# Designing a minibinder against a DUF4160 protein

An arginine projects from a helix of the target, a DUF4160 domain-containing protein from Sphingomonadaceae, offering a binder both a charged tip and a long stem to lean on. Leucines lie near it, and a strand rich in valine and isoleucine runs alongside. The binder has 75 residues and three helices. All structures and binding outcomes here are computed estimates, and none has been measured.

Target sequence: MPTIWREANLRIMIYTDDHAPPHVHVFGNGETKIALTGQNGQAEVVRIVGADLRESRRALEIVREKRDYLIEKWNDIHG

Starting binder: MSEAERRRYRNARGKLFVALVNMDELPMSRADAREVAEMERAVDDMLKRGFSDPEDVEARVRRARRILRRARGAA

Predicted structure:
Amino acid sequence: MPTIWREANLRIMIYTDDHAPPHVHVFGNGETKIALTGQNGQAEVVRIVGADLRESRRALEIVREKRDYLIEKWNDIHG
Amino acid sequence: MSEAERRRYRNARGKLFVALVNMDELPMSRADAREVAEMERAVDDMLKRGFSDPEDVEARVRRARRILRRARGAA
Repeated sequence: MPTIWREANLRIMIYTDDHAPPHVHVFGNGETKIALTGQNGQAEVVRIVGADLRESRRALEIVREKRDYLIEKWNDIHG
Repeated sequence: MSEAERRRYRNARGKLFVALVNMDELPMSRADAREVAEMERAVDDMLKRGFSDPEDVEARVRRARRILRRARGAA
């Protein structure tokens, strides 16, 4: 399963068996699941498991910054 | 405390975290910002204790979701 992006201790992943709407999984100490096409076209967190608020906030910040790239990678995998 | 109560707590805690993270950088009234700050302190306290009454956490989820809706509607 390829890591799509890596920053510090966080890894962003897209699984081949994931389903629409487009989303990514960010792994650090836990997992933050982030929808790439949230309300008003902004990425938003859908689920947090085992990650604390600081990790999940950092995950969302990174995903929002890289949103266009991550959508392109989602479409490469699922398109 | 039962397994059911621990699961209920974890589920509610997760929902509270999602709401709080999704509020990041949204403008809100001074009153709402104060309430969010209180919720952040409550999160710190429940993490130190390792548990909190699930009903109390669920009440906070409802308030957090209301604040988030207001912040998004004001944008």

Each candidate makes replacements in the baseline, the best binder so far, and is judged against it. Replacements carry forward only when a candidate becomes the baseline.

1. The first candidate has histidine in place of Val21 and glutamate in place of Asp24. On helix 1, Val21 sits against the target's Val45, Ser56, Arg57 and Leu60, while Asp24, in the following loop, grazes its Arg57 and Arg64. Predicted affinity decreases. No reliable bound arrangement emerges, but histidine may be too large for the valine's space.

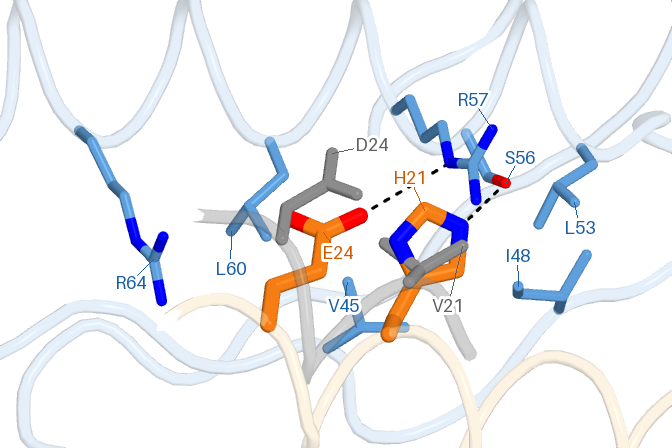
Histidine in place of Val21 and glutamate in place of Asp24 near target Val45, Arg57 and Arg64, with old side chains gray, new ones orange and target residues blue. Here and below, any dashes link polar atoms that lie close in one sampled model; the text counts only contacts that most of the models share.

2. Tryptophan goes in place of Val18, which rests on the target's strand at Val45, Arg47 and Ile48, and glutamate in place of Leu20, which brushes target Leu53 and Arg57. The pair is predicted to destabilize the complex. Its contacts are uncertain, though bulk against the strand or charge beside a leucine could be responsible.

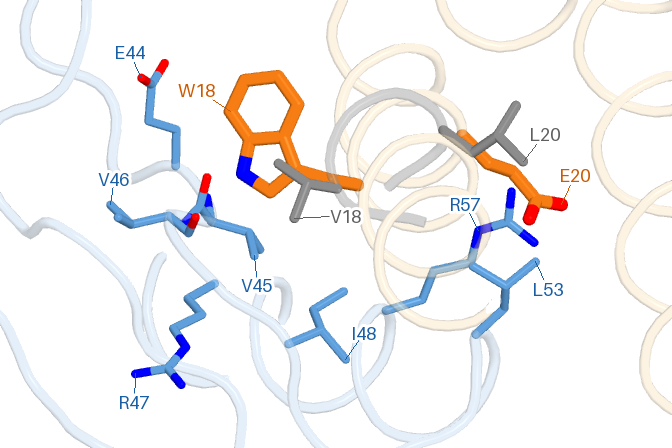
Tryptophan in place of Val18 and glutamate in place of Leu20, overlaid on the baseline's pose near target Val45, Arg47, Ile48 and Leu53.

3. Tyrosines stand in place of both the enclosed Val21 and the lightly engaged Asp24. This is expected to hurt. The binder cannot be placed with confidence, and crowding by a ring at position 21 is again plausible.

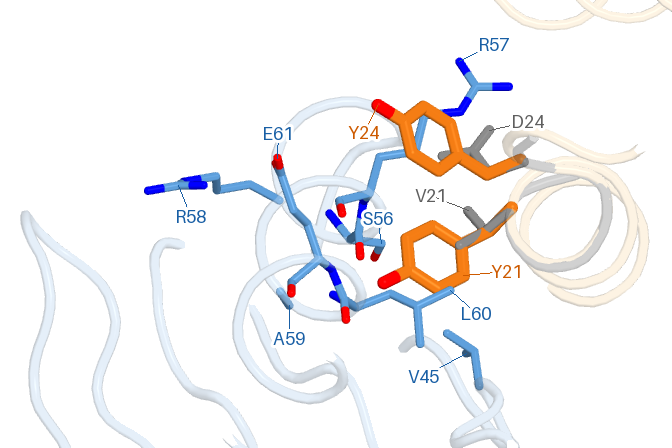
Tyrosines in place of Val21 and Asp24, overlaid on the baseline's pose near target Ser56, Arg57, Leu60 and Glu61.

4. This candidate has leucine in place of Asn22, which hydrogen-bonds to the backbone of target Val45, and tyrosine in place of Glu40, which forms a salt bridge from helix 2 to target Arg57. The combination is predicted to be harmful. No dependable structure shows why, but neither new side chain can make its predecessor's polar link.

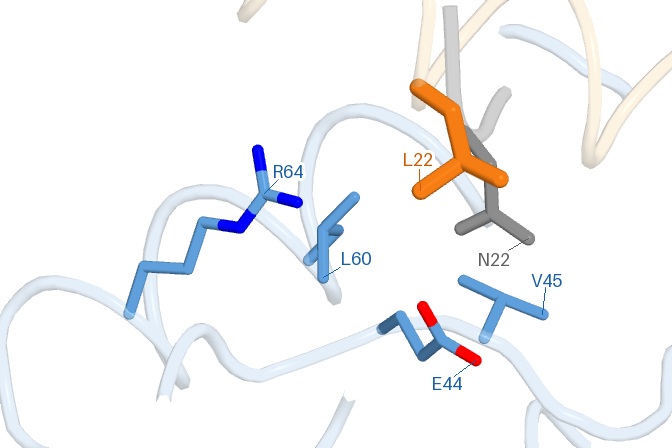
Leucine in place of Asn22, overlaid on the baseline's pose near target Glu44, Val45, Leu60 and Arg64.

5. Next come phenylalanine in place of Leu20, at the fringe of target Leu53, and methionine in place of Val21, between the target's helix and strand. Predicted affinity falls. The binding geometry is unresolved, although two larger neighbors might hold helix 1 away from the target.

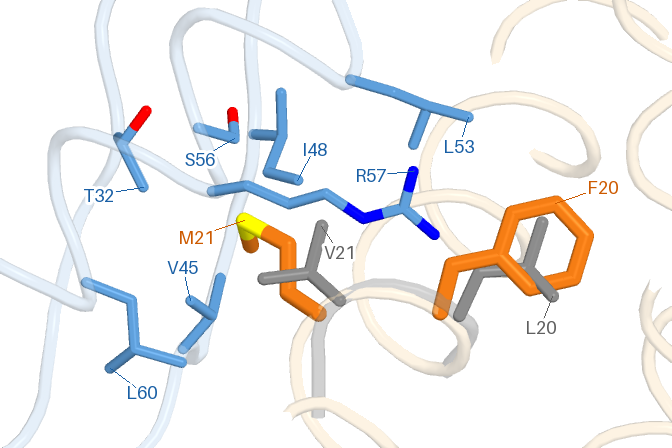
Phenylalanine in place of Leu20 and methionine in place of Val21, overlaid on the baseline's pose near target Leu53, Ser56, Arg57 and Leu60.

6. Glycine in place of Val21 accompanies lysine in place of Arg72, a helix 3 residue that touches target Gln39 and forms a salt bridge with target Glu44. Together they are expected to hurt. The model settles on no clear complex, but glycine would give up the valine's packing and tends to loosen helices.

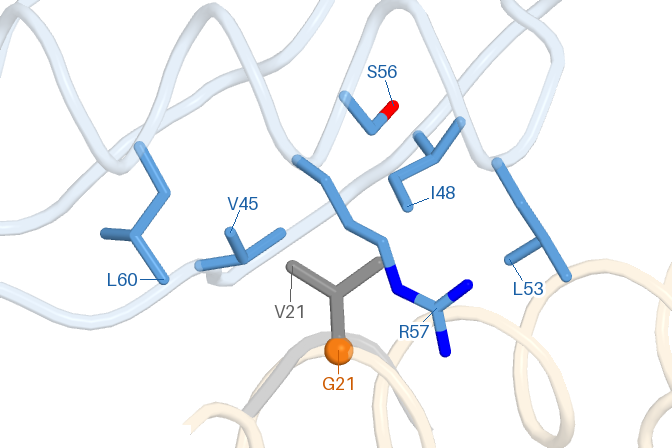
Glycine in place of Val21, overlaid on the baseline's pose near target Val45, Ser56, Arg57 and Leu60.

7. Valine in place of Leu20 and phenylalanine in place of Asp24 alter two residues that only skim the target's helix. Predicted affinity increases greatly, and this becomes the baseline. Phe24 lies against target Arg57 and Glu61, and its backbone hydrogen-bonds to target Arg64. Val20 stays marginal, while the binder's Phe17 gains contact with target Ala51, Asp52 and Ser56. Broader packing may explain the gain, though neither replacement is tested alone.

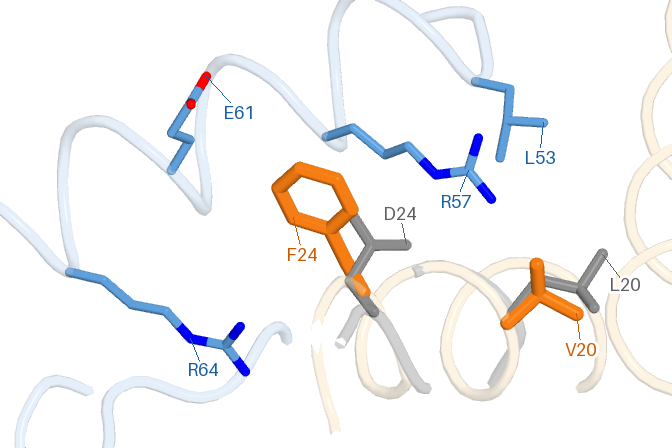
Valine in place of Leu20 and phenylalanine in place of Asp24, with target Leu53, Arg57, Glu61 and Arg64.

8. Methionine goes in place of Val18, on the target's strand, and tyrosine in place of Phe24, on its Arg57 and Glu61. These are predicted to destabilize the complex. Met18 trades target Val45 for Val46, and Tyr24 loses target Glu61, suggesting a poorer fit for the larger side chains.

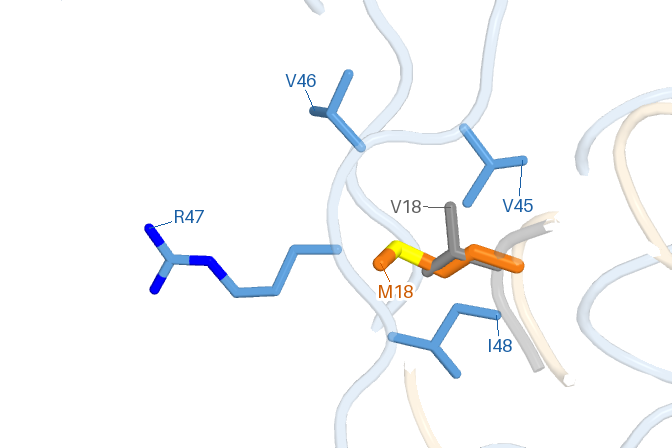
Methionine in place of Val18, with target Val45, Val46, Arg47 and Ile48.

9. Glutamine in place of Phe17, which touches target Ile48, Ala51, Asp52, Leu53 and Ser56, comes with alanine in place of Gly73, which has no lasting target contact. The pair is predicted to stabilize the complex greatly and enters the baseline. Gln17 keeps Ile48 and Leu53 and hydrogen-bonds to the Ala51 backbone. The binder's Val20 and Val43 now meet target Leu53, and its Leu47 meets target Asp52. Helix 2 may be settling closer, while Ala73, still off the interface, may steady helix 3.

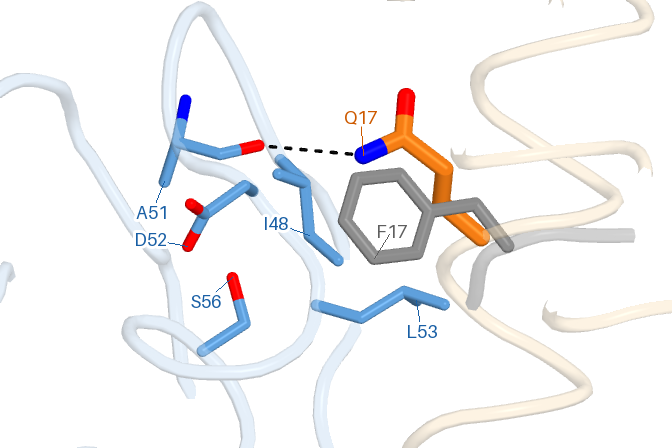
Glutamine in place of Phe17, with target Ile48, Ala51, Asp52 and Leu53.

10. Here glycine stands in place of Glu40, which engages target Leu53 and Arg57, and lysine in place of Arg72, the partner of target Gln39 and Glu44. Predicted affinity drops sharply. Lys72 keeps both partners, whereas Gly40 loses the salt bridge and hardly reaches Leu53, making glycine the likelier cause.

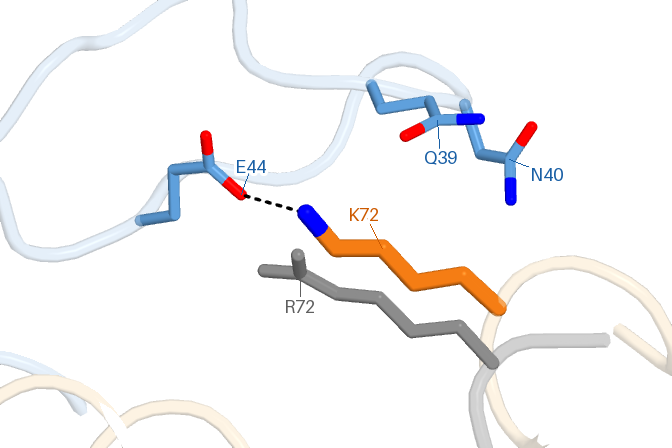
Lysine in place of Arg72, with target Gln39, Asn40 and Glu44.

11. Lysine in place of Gln17 and phenylalanine in place of Val20 change two residues that touch target Leu53. This is predicted to be very harmful. Both positions keep their contacts, but the binder's Glu40 and Val43 leave target Leu53, and its Leu47 leaves target Asp52. The new side chains may wedge helix 2 away.

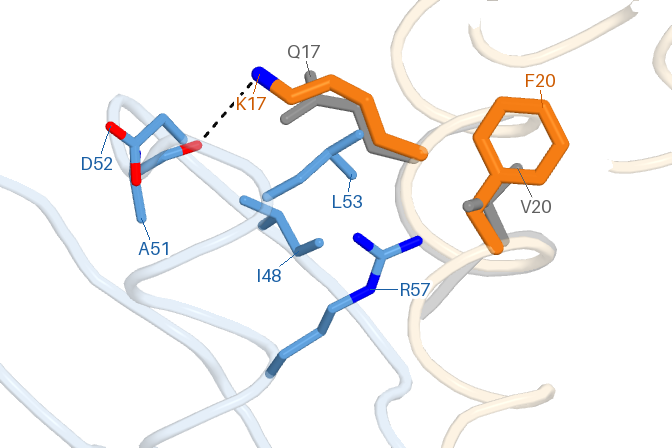
Lysine in place of Gln17 and phenylalanine in place of Val20, with target Ile48, Ala51 and Leu53.

12. Leucine goes in place of Val21, now against target Ile48, Ser56, Arg57 and Leu60, and arginine in place of Phe24, now on target Glu61. The pair is expected to hurt badly. Leu21 shifts from target Ile48 and Leu60 to Val45 and Leu53, and Arg24 brings positive charge close to target Arg57. Altered packing and repulsion could both contribute.

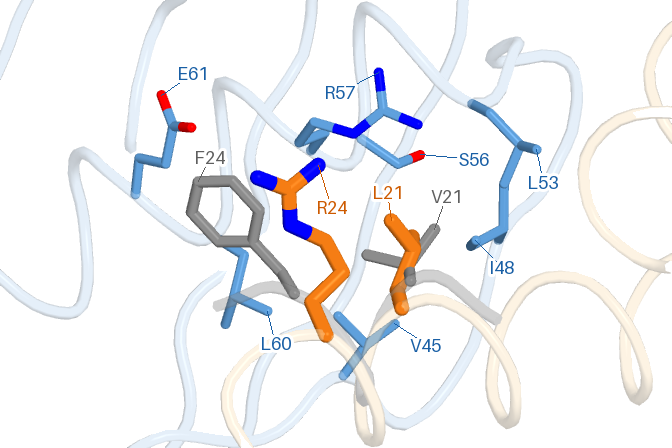
Leucine in place of Val21 and arginine in place of Phe24, with target Leu53, Arg57, Leu60 and Glu61.

13. Glutamate in place of Val18, which spans the target's strand from Val45 to Ile48, joins isoleucine in place of Val20, on target Leu53. A large decrease in predicted affinity follows. Ile20 keeps Leu53, but Glu18 loses Val45 and forms no salt bridge with target Arg47. Partly burying an unpaired charge is probably costly.

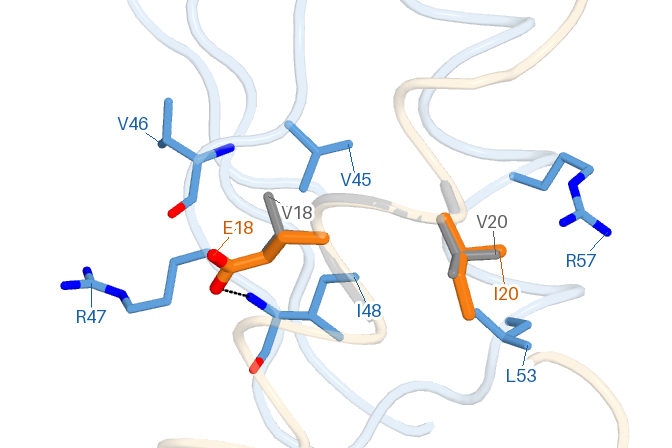
Glutamate in place of Val18 and isoleucine in place of Val20, with target Val45, Arg47, Ile48 and Leu53.

14. This candidate puts isoleucine in place of Val21 and aspartate in place of Phe24, whose target contacts include Leu60 and Glu61 respectively. It is predicted to destabilize the complex severely. Although Asp24 forms a salt bridge with target Arg57, Ile21 loses target Ile48 and Leu60, as leucine did. Even one extra carbon may be too much here.

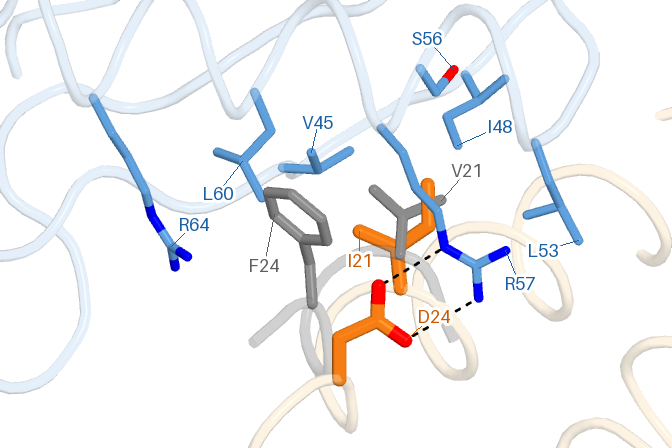
Isoleucine in place of Val21 and aspartate in place of Phe24, with target Ile48, Arg57 and Leu60.

15. Serine stands in place of Asn22, which bonds to the backbone of target Val45, and lysine in place of Arg72, beside target Gln39 and Glu44. Predicted affinity decreases steeply. Lys72 retains the salt bridge but loses Gln39, and Ser22 makes no hydrogen bond to Val45, probably because it is too short.

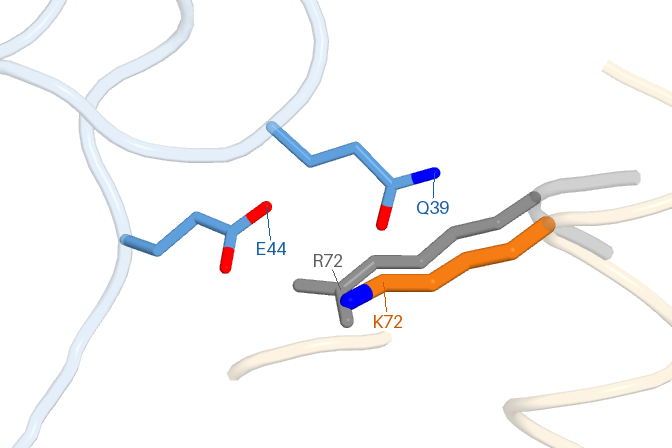
Lysine in place of Arg72, with target Gln39 and Glu44.

16. Tyrosine in place of Gln17, which bonds to target Ala51, comes with glutamine in place of Arg72, which pairs with target Glu44. The result is predicted to be strongly harmful. Tyr17 hydrogen-bonds to the backbone of target Ala51, Asp52 and Leu53, yet the Glu44 salt bridge disappears, and the binder's Val20, Val43 and Leu47 lose their packing. Extra hydrogen bonds apparently cannot offset those losses.

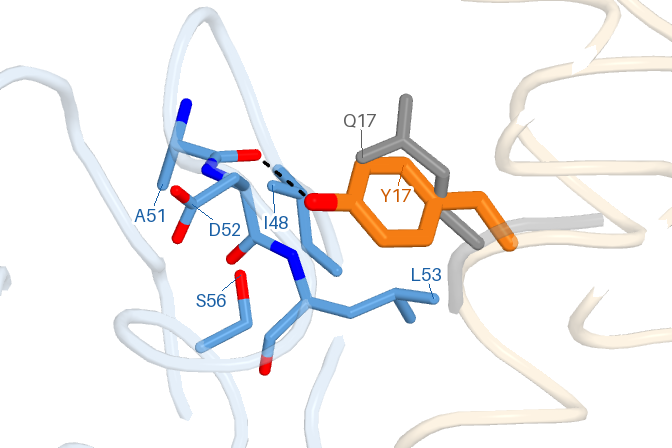
Tyrosine in place of Gln17, with target Ile48, Ala51, Asp52 and Leu53.

17. Methionine goes in place of Gln17, on target Ile48, Ala51 and Leu53, and leucine in place of Val20, also on Leu53. This is predicted to be helpful, and both join the baseline. Met17 gives up the hydrogen bond but lies against target Ile48, Asp52 and Leu53, while Leu20, the starting residue, holds Leu53. Flexible nonpolar chains may fill this space without displacing helix 2.

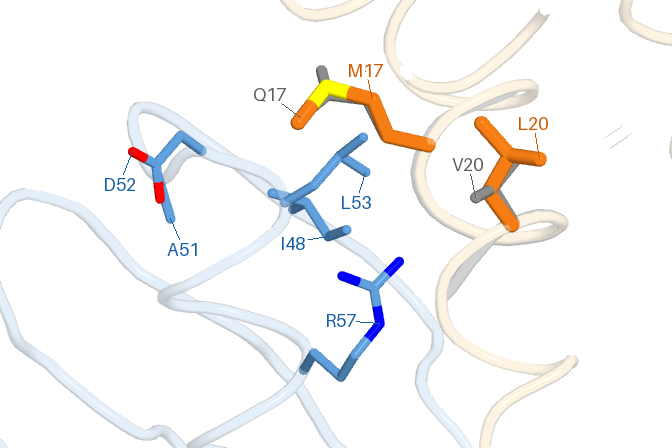
Methionine in place of Gln17 and leucine in place of Val20, with target Ile48, Asp52 and Leu53.

18. Aspartate in place of Phe24, which now covers target Arg57, Leu60 and Glu61, accompanies arginine in place of Glu38, off the interface on helix 2. The pair is predicted to be harmless, with no clear gain, so the baseline stays. Asp24 loses the packing and sits near the like-charged target Glu61, while Arg38 makes no lasting contact. The contacts do not explain this tolerance, which hints that Ile21 was the main problem in candidate 14.

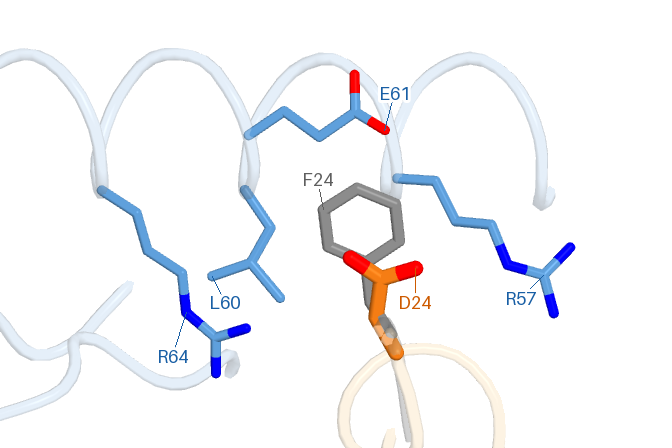
Aspartate in place of Phe24, with target Arg57, Leu60, Glu61 and Arg64.

Candidate 17 is the best overall, with a confidently modelled interface and far higher predicted affinity than the start. It carries methionine in place of Phe17, phenylalanine in place of Asp24 and alanine in place of Gly73.

Final binder: MSEAERRRYRNARGKLMVALVNMFELPMSRADAREVAEMERAVDDMLKRGFSDPEDVEARVRRARRILRRARAAA

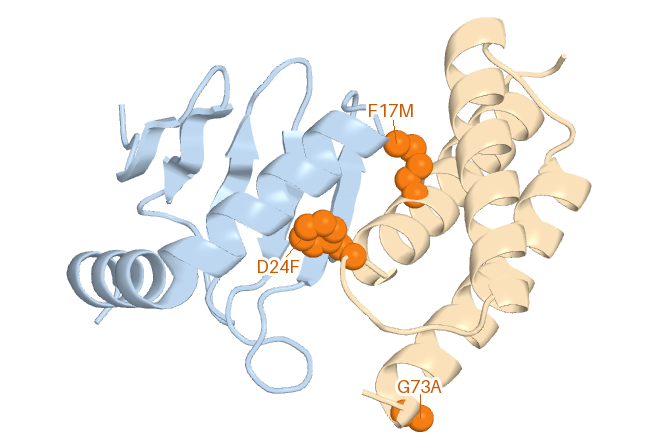
The final complex, with the target pale blue, the binder pale orange and side chains that differ from the start as orange spheres.

The predictions favor a binder with compact valines at 18 and 21, against the target's strand and helix. Around target Leu53 they favor methionine at 17 with leucine at 20, leaving room for the binder's Val43 and Leu47 to reach the target. Phenylalanine at 24 covers more of the target's helix but appears dispensable in at least one setting.

Three polar links frame this core: binder Asn22 to the backbone of target Val45, binder Glu40 to target Arg57, and binder Arg72 to target Glu44. Because replacements come in pairs, individual effects remain inferences, but the predictions argue against disturbing these links, resizing Val21, adding bulk or charge at 18, bringing positive charge beside target Arg57, or placing aromatic rings at 17 or 20.